Nanobody mutations against a glutaredoxin domain-containing protein

The target is a glutaredoxin domain-containing protein from Acidobacteriota: MSADEREPTTRRSDATERVPVTLYVVPGCPLCAQARAWLKQHRVSYVERDVANDFGALRTMYRLTRQPLVPVFERAGRALVRPSAQELTEFLL

The starting nanobody, numbered sequentially like the target, is: QVQLQESGGGLVQAGGSLRLSCAASGSNIRGDVMGWYRQAPGKQREFVAISYLDFTIYAGSVKGRFTISRDNAKNTVYLQMNSLEPEDTAVYYCNVRNSRGHYWGQGTQVTVSA

The two are predicted to dock like this:
Amino acid sequence: MSADEREPTTRRSDATERVPVTLYVVPGCPLCAQARAWLKQHRVSYVERDVANDFGALRTMYRLTRQPLVPVFERAGRALVRPSAQELTEFLL
Amino acid sequence: QVQLQESGGGLVQAGGSLRLSCAASGSNIRGDVMGWYRQAPGKQREFVAISYLDFTIYAGSVKGRFTISRDNAKNTVYLQMNSLEPEDTAVYYCNVRNSRGHYWGQGTQVTVSA
Repeated sequence: MSADEREPTTRRSDATERVPVTLYVVPGCPLCAQARAWLKQHRVSYVERDVANDFGALRTMYRLTRQPLVPVFERAGRALVRPSAQELTEFLL
Repeated sequence: QVQLQESGGGLVQAGGSLRLSCAASGSNIRGDVMGWYRQAPGKQREFVAISYLDFTIYAGSVKGRFTISRDNAKNTVYLQMNSLEPEDTAVYYCNVRNSRGHYWGQGTQVTVSA
């Protein structure tokens, strides 16, 4: 592995702004409703995965977080479980 | 193929308890996603509880009253239902998902009288 592969680790652009955000939820979850409201208020595009009815999503959330808690915000393989608004701002904005 | 048989339903008065069982055959369920779902008359099916490895997740309406558990040696999943309410009246279905597919039981009726 050469050192040249590490020079591009400096980000050329803020490409994470284009990577989709995934929100992991279950039906009837008040914290998940708050998470949707935050994303809409800040104009963050996202897709939802319902872990109660999409078992691939449940297995993915298990791998990412190892915590049986929703909502989970995921982008580019990194995930936050029930984050504060400040944590969300730092993660997504 | 996994085949599922639910049992343990019945008629119970509000405040009572029931334990549902879902016996699986045809495949070991240890690594599978297991769930309990219910459907009341005139309503859409809703999730109740799911289990995957050491994850358990509950619908808000049943959290604290219902407990999903597994006995892998018996290839069986359970739903302990305490403090039952008339709103819990429904047909309860067991569901298993794995790499080969999605499998549903035929359901067991739970009726909670006032």

All structures and outcomes here come from computational predictions of the interface, not from measurements.

Would N95W, at a binder CDR3 position with no steady target contact, change predicted binding? Yes, it becomes much weaker. The tryptophan finds no steady contact either, while binder F47 loses target P27 and binder K63 nears the like-charged target R82. The bulky ring may disturb the fit indirectly.

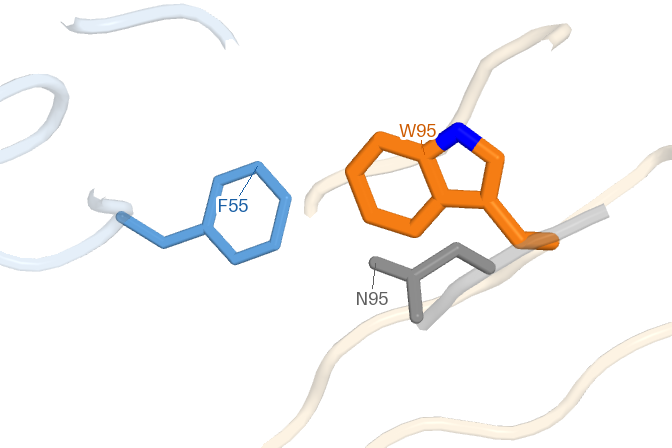
N95W near target F55, with the old side chain gray, the new one orange and target residues blue. Here and below, any dashes link polar atoms that lie close in one sampled model; some don't hold up in repeat predictions, and the text doesn't count them.

Binder I50, in CDR2, rests against target A52. Is predicted binding diminished in the I50Y variant? Yes, greatly. The complex cannot be placed with confidence, so the new contacts are unknown. There may be no room for a tyrosine ring.

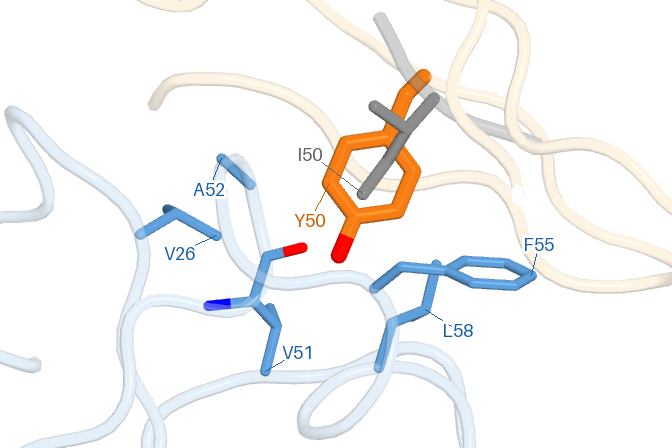
I50Y with target V51, A52 and L58.

Binder R97, in CDR3, hydrogen-bonds to the backbone of target N53 and touches target F55. Does R97V raise predicted binding? It doesn't; it lowers it. Valine still meets target F55, but its side chain cannot form a hydrogen bond, which probably explains the loss.

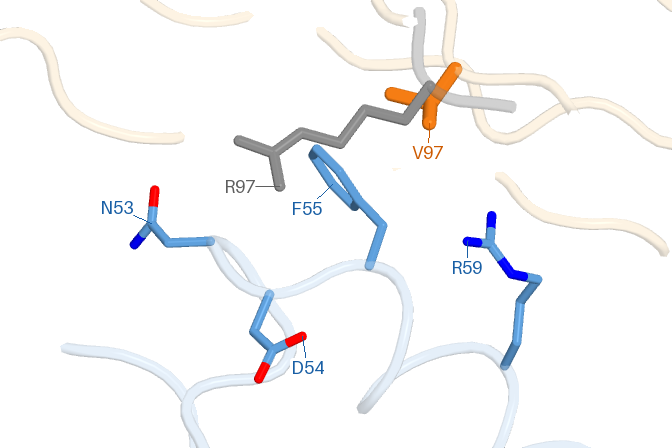
R97V with target N53 and F55.

True or false: L53M, replacing a binder CDR2 leucine that leans on target Y62, would cost some predicted binding? False; binding is retained, and with no gain the leucine stays. Methionine touches the same ring, so either greasy side chain seems adequate.

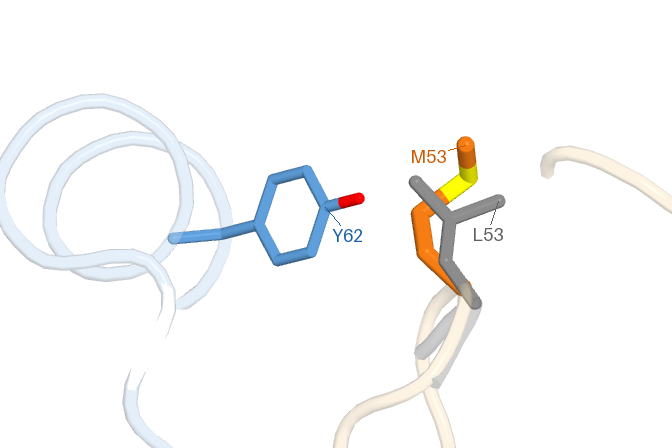
L53M beside target Y62.

Binder F55, in CDR2, lies against target L58, M61, Y62, R66, Q67 and P68. True or false: F55L would outperform the best design so far? False, it is predicted to underperform badly. Leucine loses target M61 and R66, and perhaps fills this site between helix and loop less well than the flat ring.

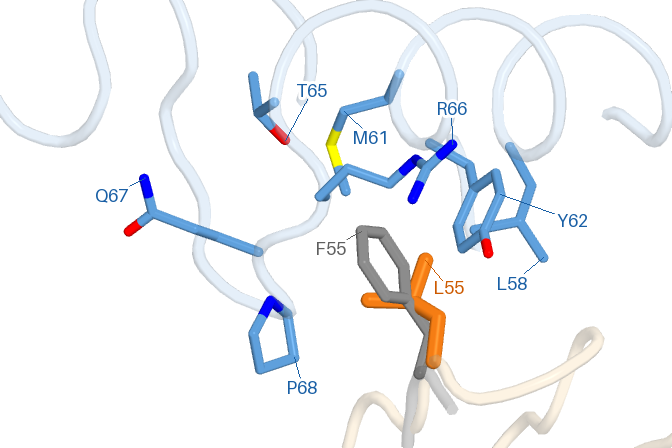
F55L with target M61, Y62, R66 and P68.

Binder Y52, in CDR2, covers L58, R59 and Y62 on the target helix. Would Y52A leave predicted binding any different? Yes, far weaker. No reliable bound arrangement emerges, suggesting that the ring helps anchor the nanobody.

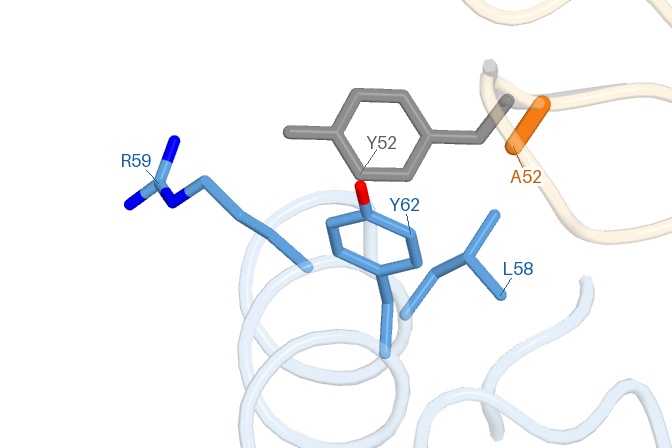
Y52A with target L58, R59 and Y62.

Is predicted binding diminished by R97Q, replacing the binder arginine that bonds to the backbone of target N53 and touches target F55? No; it is enhanced, and R97Q is carried forward. Glutamine hydrogen-bonds to the backbone of target A52 and F55 and nestles against target N53 and F55, while binder H102 takes over the bond to N53. A shorter amide, able to donate and accept hydrogen bonds, appears well matched to this exposed backbone.

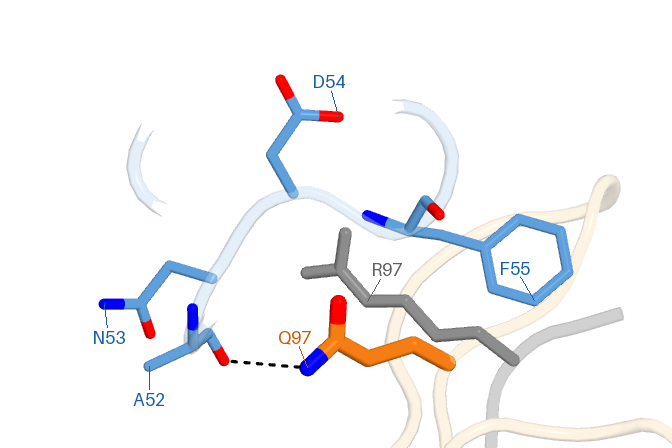
R97Q with target A52, N53 and F55.

With Q97 in place, binder F55 still spans target L58, M61, Y62 and R66 through P68. Does F55I raise predicted binding? It doesn't; binding is flat, and phenylalanine stays. Isoleucine keeps only target Y62, Q67 and P68. Binder V33 also loses target F55 and L58, and binder Q97 its bond to target A52. The contacts do not explain the tie.

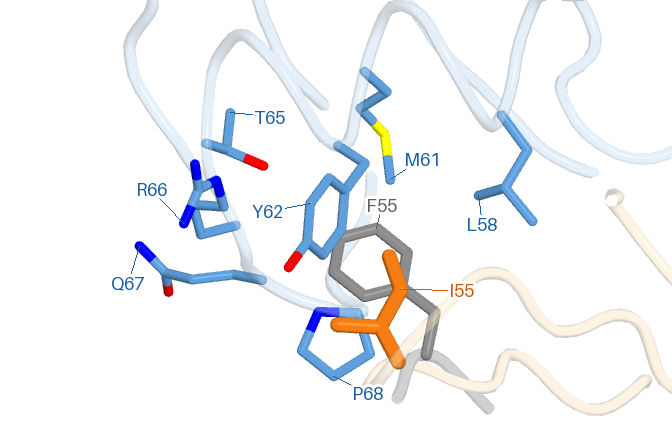
F55I with target Y62, Q67 and P68.

Binder H102, in CDR3, touches target N53 and hydrogen-bonds to its backbone. True or false: H102R would cost some predicted binding? False; it holds about level, and histidine stays. Arginine only grazes target A52 and N53, so the histidine's bond seems dispensable.

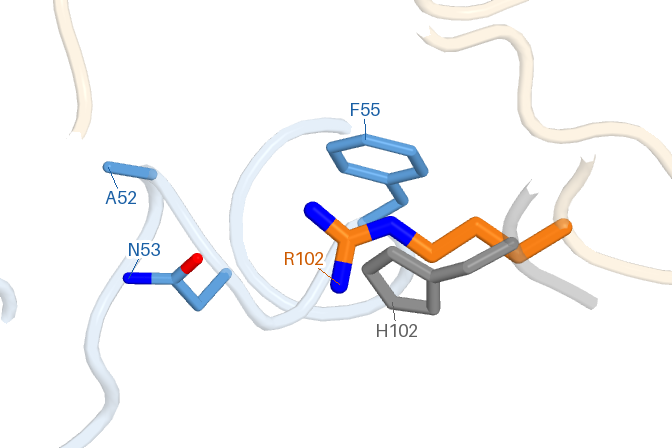
H102R with target A52 and N53.

True or false: F55V, shrinking the binder ring that reaches from target L58, M61 and Y62 to the R66 through P68 loop, would outperform the best design so far? False, it is predicted to fall far short. Valine reaches only target Y62 and P68, and a new contact between binder I50 and target V51 does not compensate. Valine is probably too small.

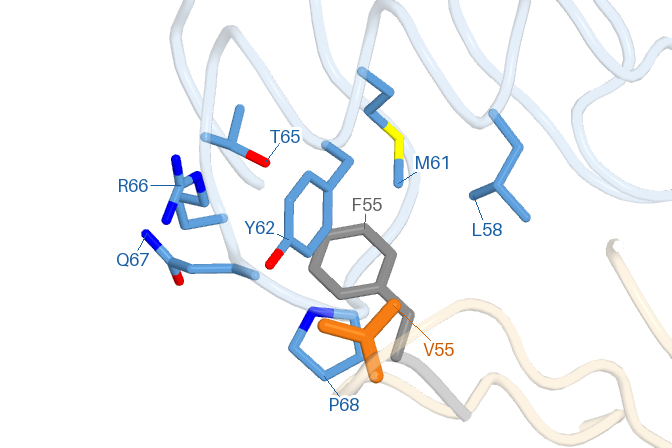
F55V with target Y62 and P68.

Binder V33, in CDR1, presses on target F55 and L58. Would V33A alter predicted binding? Yes, it becomes stronger, and V33A joins R97Q in the best design so far. Alanine touches only target F55, and binder F55 also lets go of target L58. However, binder Y52 gains target F55, binder I57 gains target V26, and binder G60 forms a backbone-to-backbone hydrogen bond with target G28. Trimming the side chain may let the surfaces settle together.

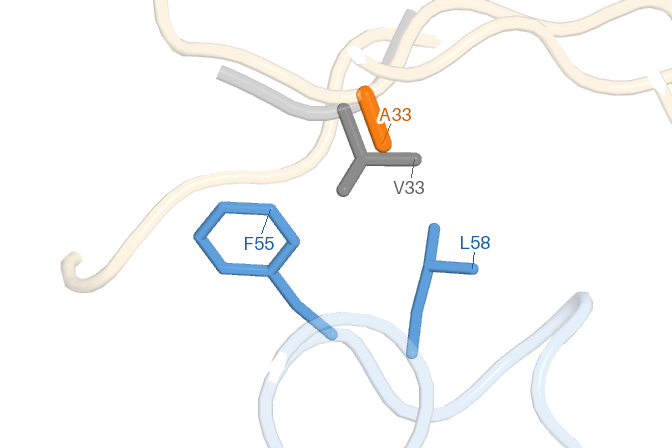
V33A with target F55 and L58.

Binder Q97 bonds to the backbone of target A52 and F55 and touches target N53 and F55. Is predicted binding diminished in the Q97Y variant? Yes, sharply. Tyrosine bonds to the backbone of target V51 instead and lies against target A52, F55 and L58. The rigid ring seems a poor substitute for the amide and its hydrogen bonds.

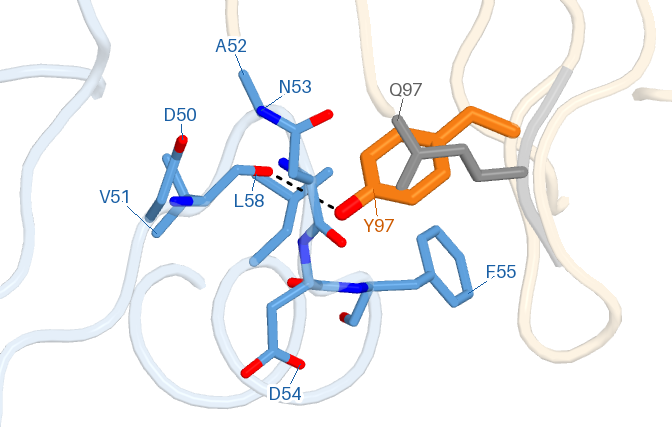
Q97Y with target V51, A52, F55 and L58.

Binder F55 now contacts target M61, Y62, R66, Q67 and P68. Does F55L raise predicted binding in this round, with A33 and Q97 present? It doesn't; it lowers it. Leucine retains target Y62, Q67 and P68. Isoleucine tied earlier with those same partners, so shape or the surrounding design may matter more than the contacts show.

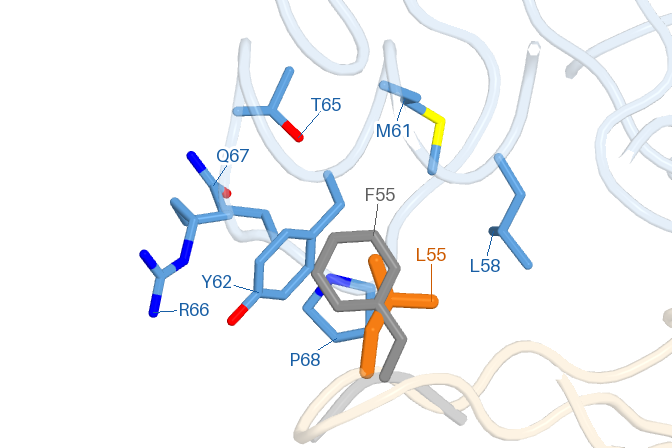
F55L with target M61, Y62, Q67 and P68.

True or false: F55N, putting an amide where the binder ring meets target M61, Y62 and R66 through P68, would cost some predicted binding? True, binding is lost. Asparagine keeps target Y62, Q67 and P68 and hydrogen-bonds to the Q67 backbone. That bond apparently cannot replace the lost hydrophobic surface.

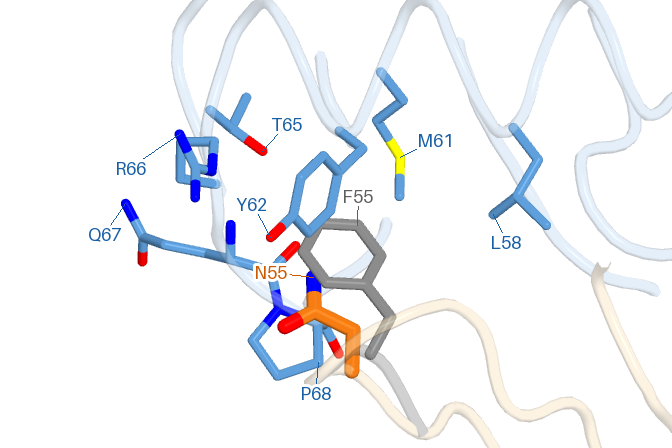
F55N with target Y62, Q67 and P68.

Binder Y52 now covers target F55, L58, R59 and Y62. True or false: Y52S would outperform the best design so far? False, it is predicted to do much worse. Serine touches only target L58. Like alanine, it is presumably too short to reach along the helix.

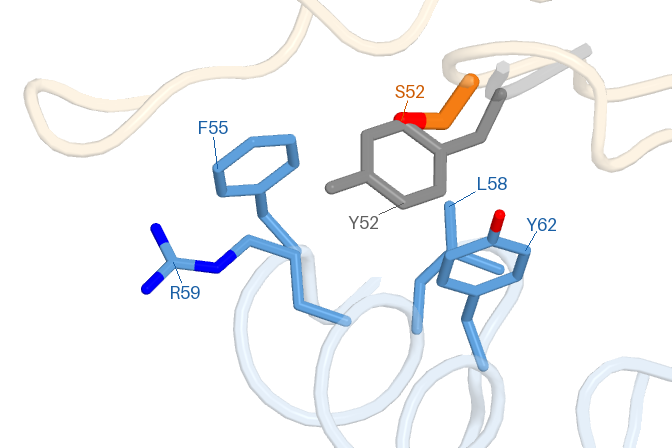
Y52S with target F55, L58, R59 and Y62.

Binder I57, in CDR2, sits against target V26 and P68. Would I57P make any difference to predicted binding? Yes, it becomes far weaker. Proline merely brushes target P68. Contacts shift nearby, with binder G60 losing its bond to target G28 and binder I50 losing target L58. Proline has less reach and may also distort the backbone.

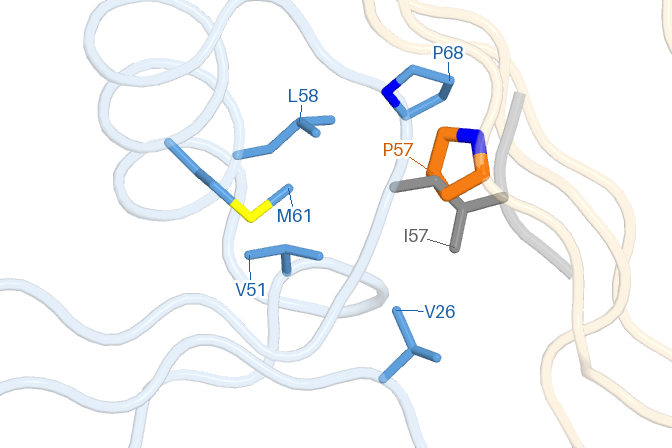
I57P with target V26 and P68.

Is predicted binding diminished by I57V, which shortens the binder side chain touching target V26 and P68? Yes, it is. Valine keeps both partners, so the contacts alone do not explain the drop. One carbon fewer may mean a looser fit.

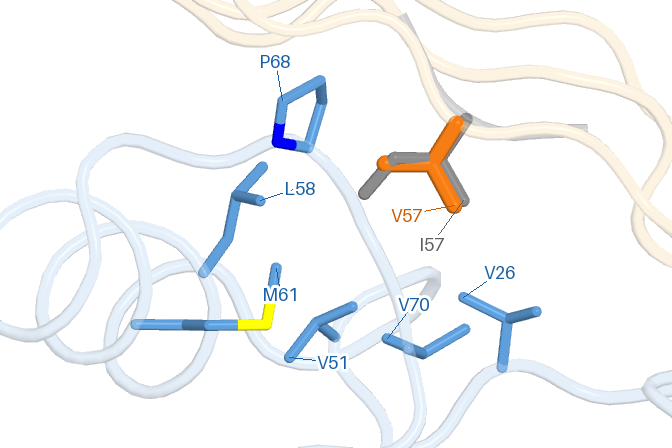
I57V with target V26 and P68.

The best design overall carries V33A and R97Q, and is predicted to bind far better than the start, with a confidently modelled interface: QVQLQESGGGLVQAGGSLRLSCAASGSNIRGDAMGWYRQAPGKQREFVAISYLDFTIYAGSVKGRFTISRDNAKNTVYLQMNSLEPEDTAVYYCNVQNSRGHYWGQGTQVTVSA

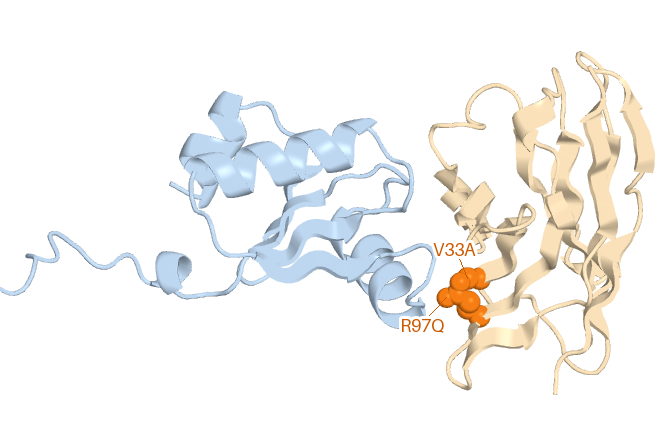
The final complex, with the target pale blue, the binder pale orange and the side chains that differ from the start as orange spheres.

What does this target want from a binder? The predictions favor broad hydrophobic coverage from CDR2. That means tyrosine at binder 52 along the target helix from F55 to Y62, phenylalanine at binder 55 between that helix and the R66 through P68 loop, and isoleucine at binder 57 against target V26 and P68. Isoleucine at binder 55 ties in the one design where it is tried, and binder 53 accepts leucine or methionine.

The predictions also favor a small alanine at binder 33 and a glutamine at binder 97 that hydrogen-bonds to the target backbone. Binder 102 tolerates histidine or arginine. Binder Y37, F47, D54 and G60 make contacts too, but are never mutated, so their importance is untested.

The changes predicted to hurt are large rings at binder 50, 95 or 97, valine at 97, small residues at 52, leucine, valine or asparagine at 55, and proline or valine at 57.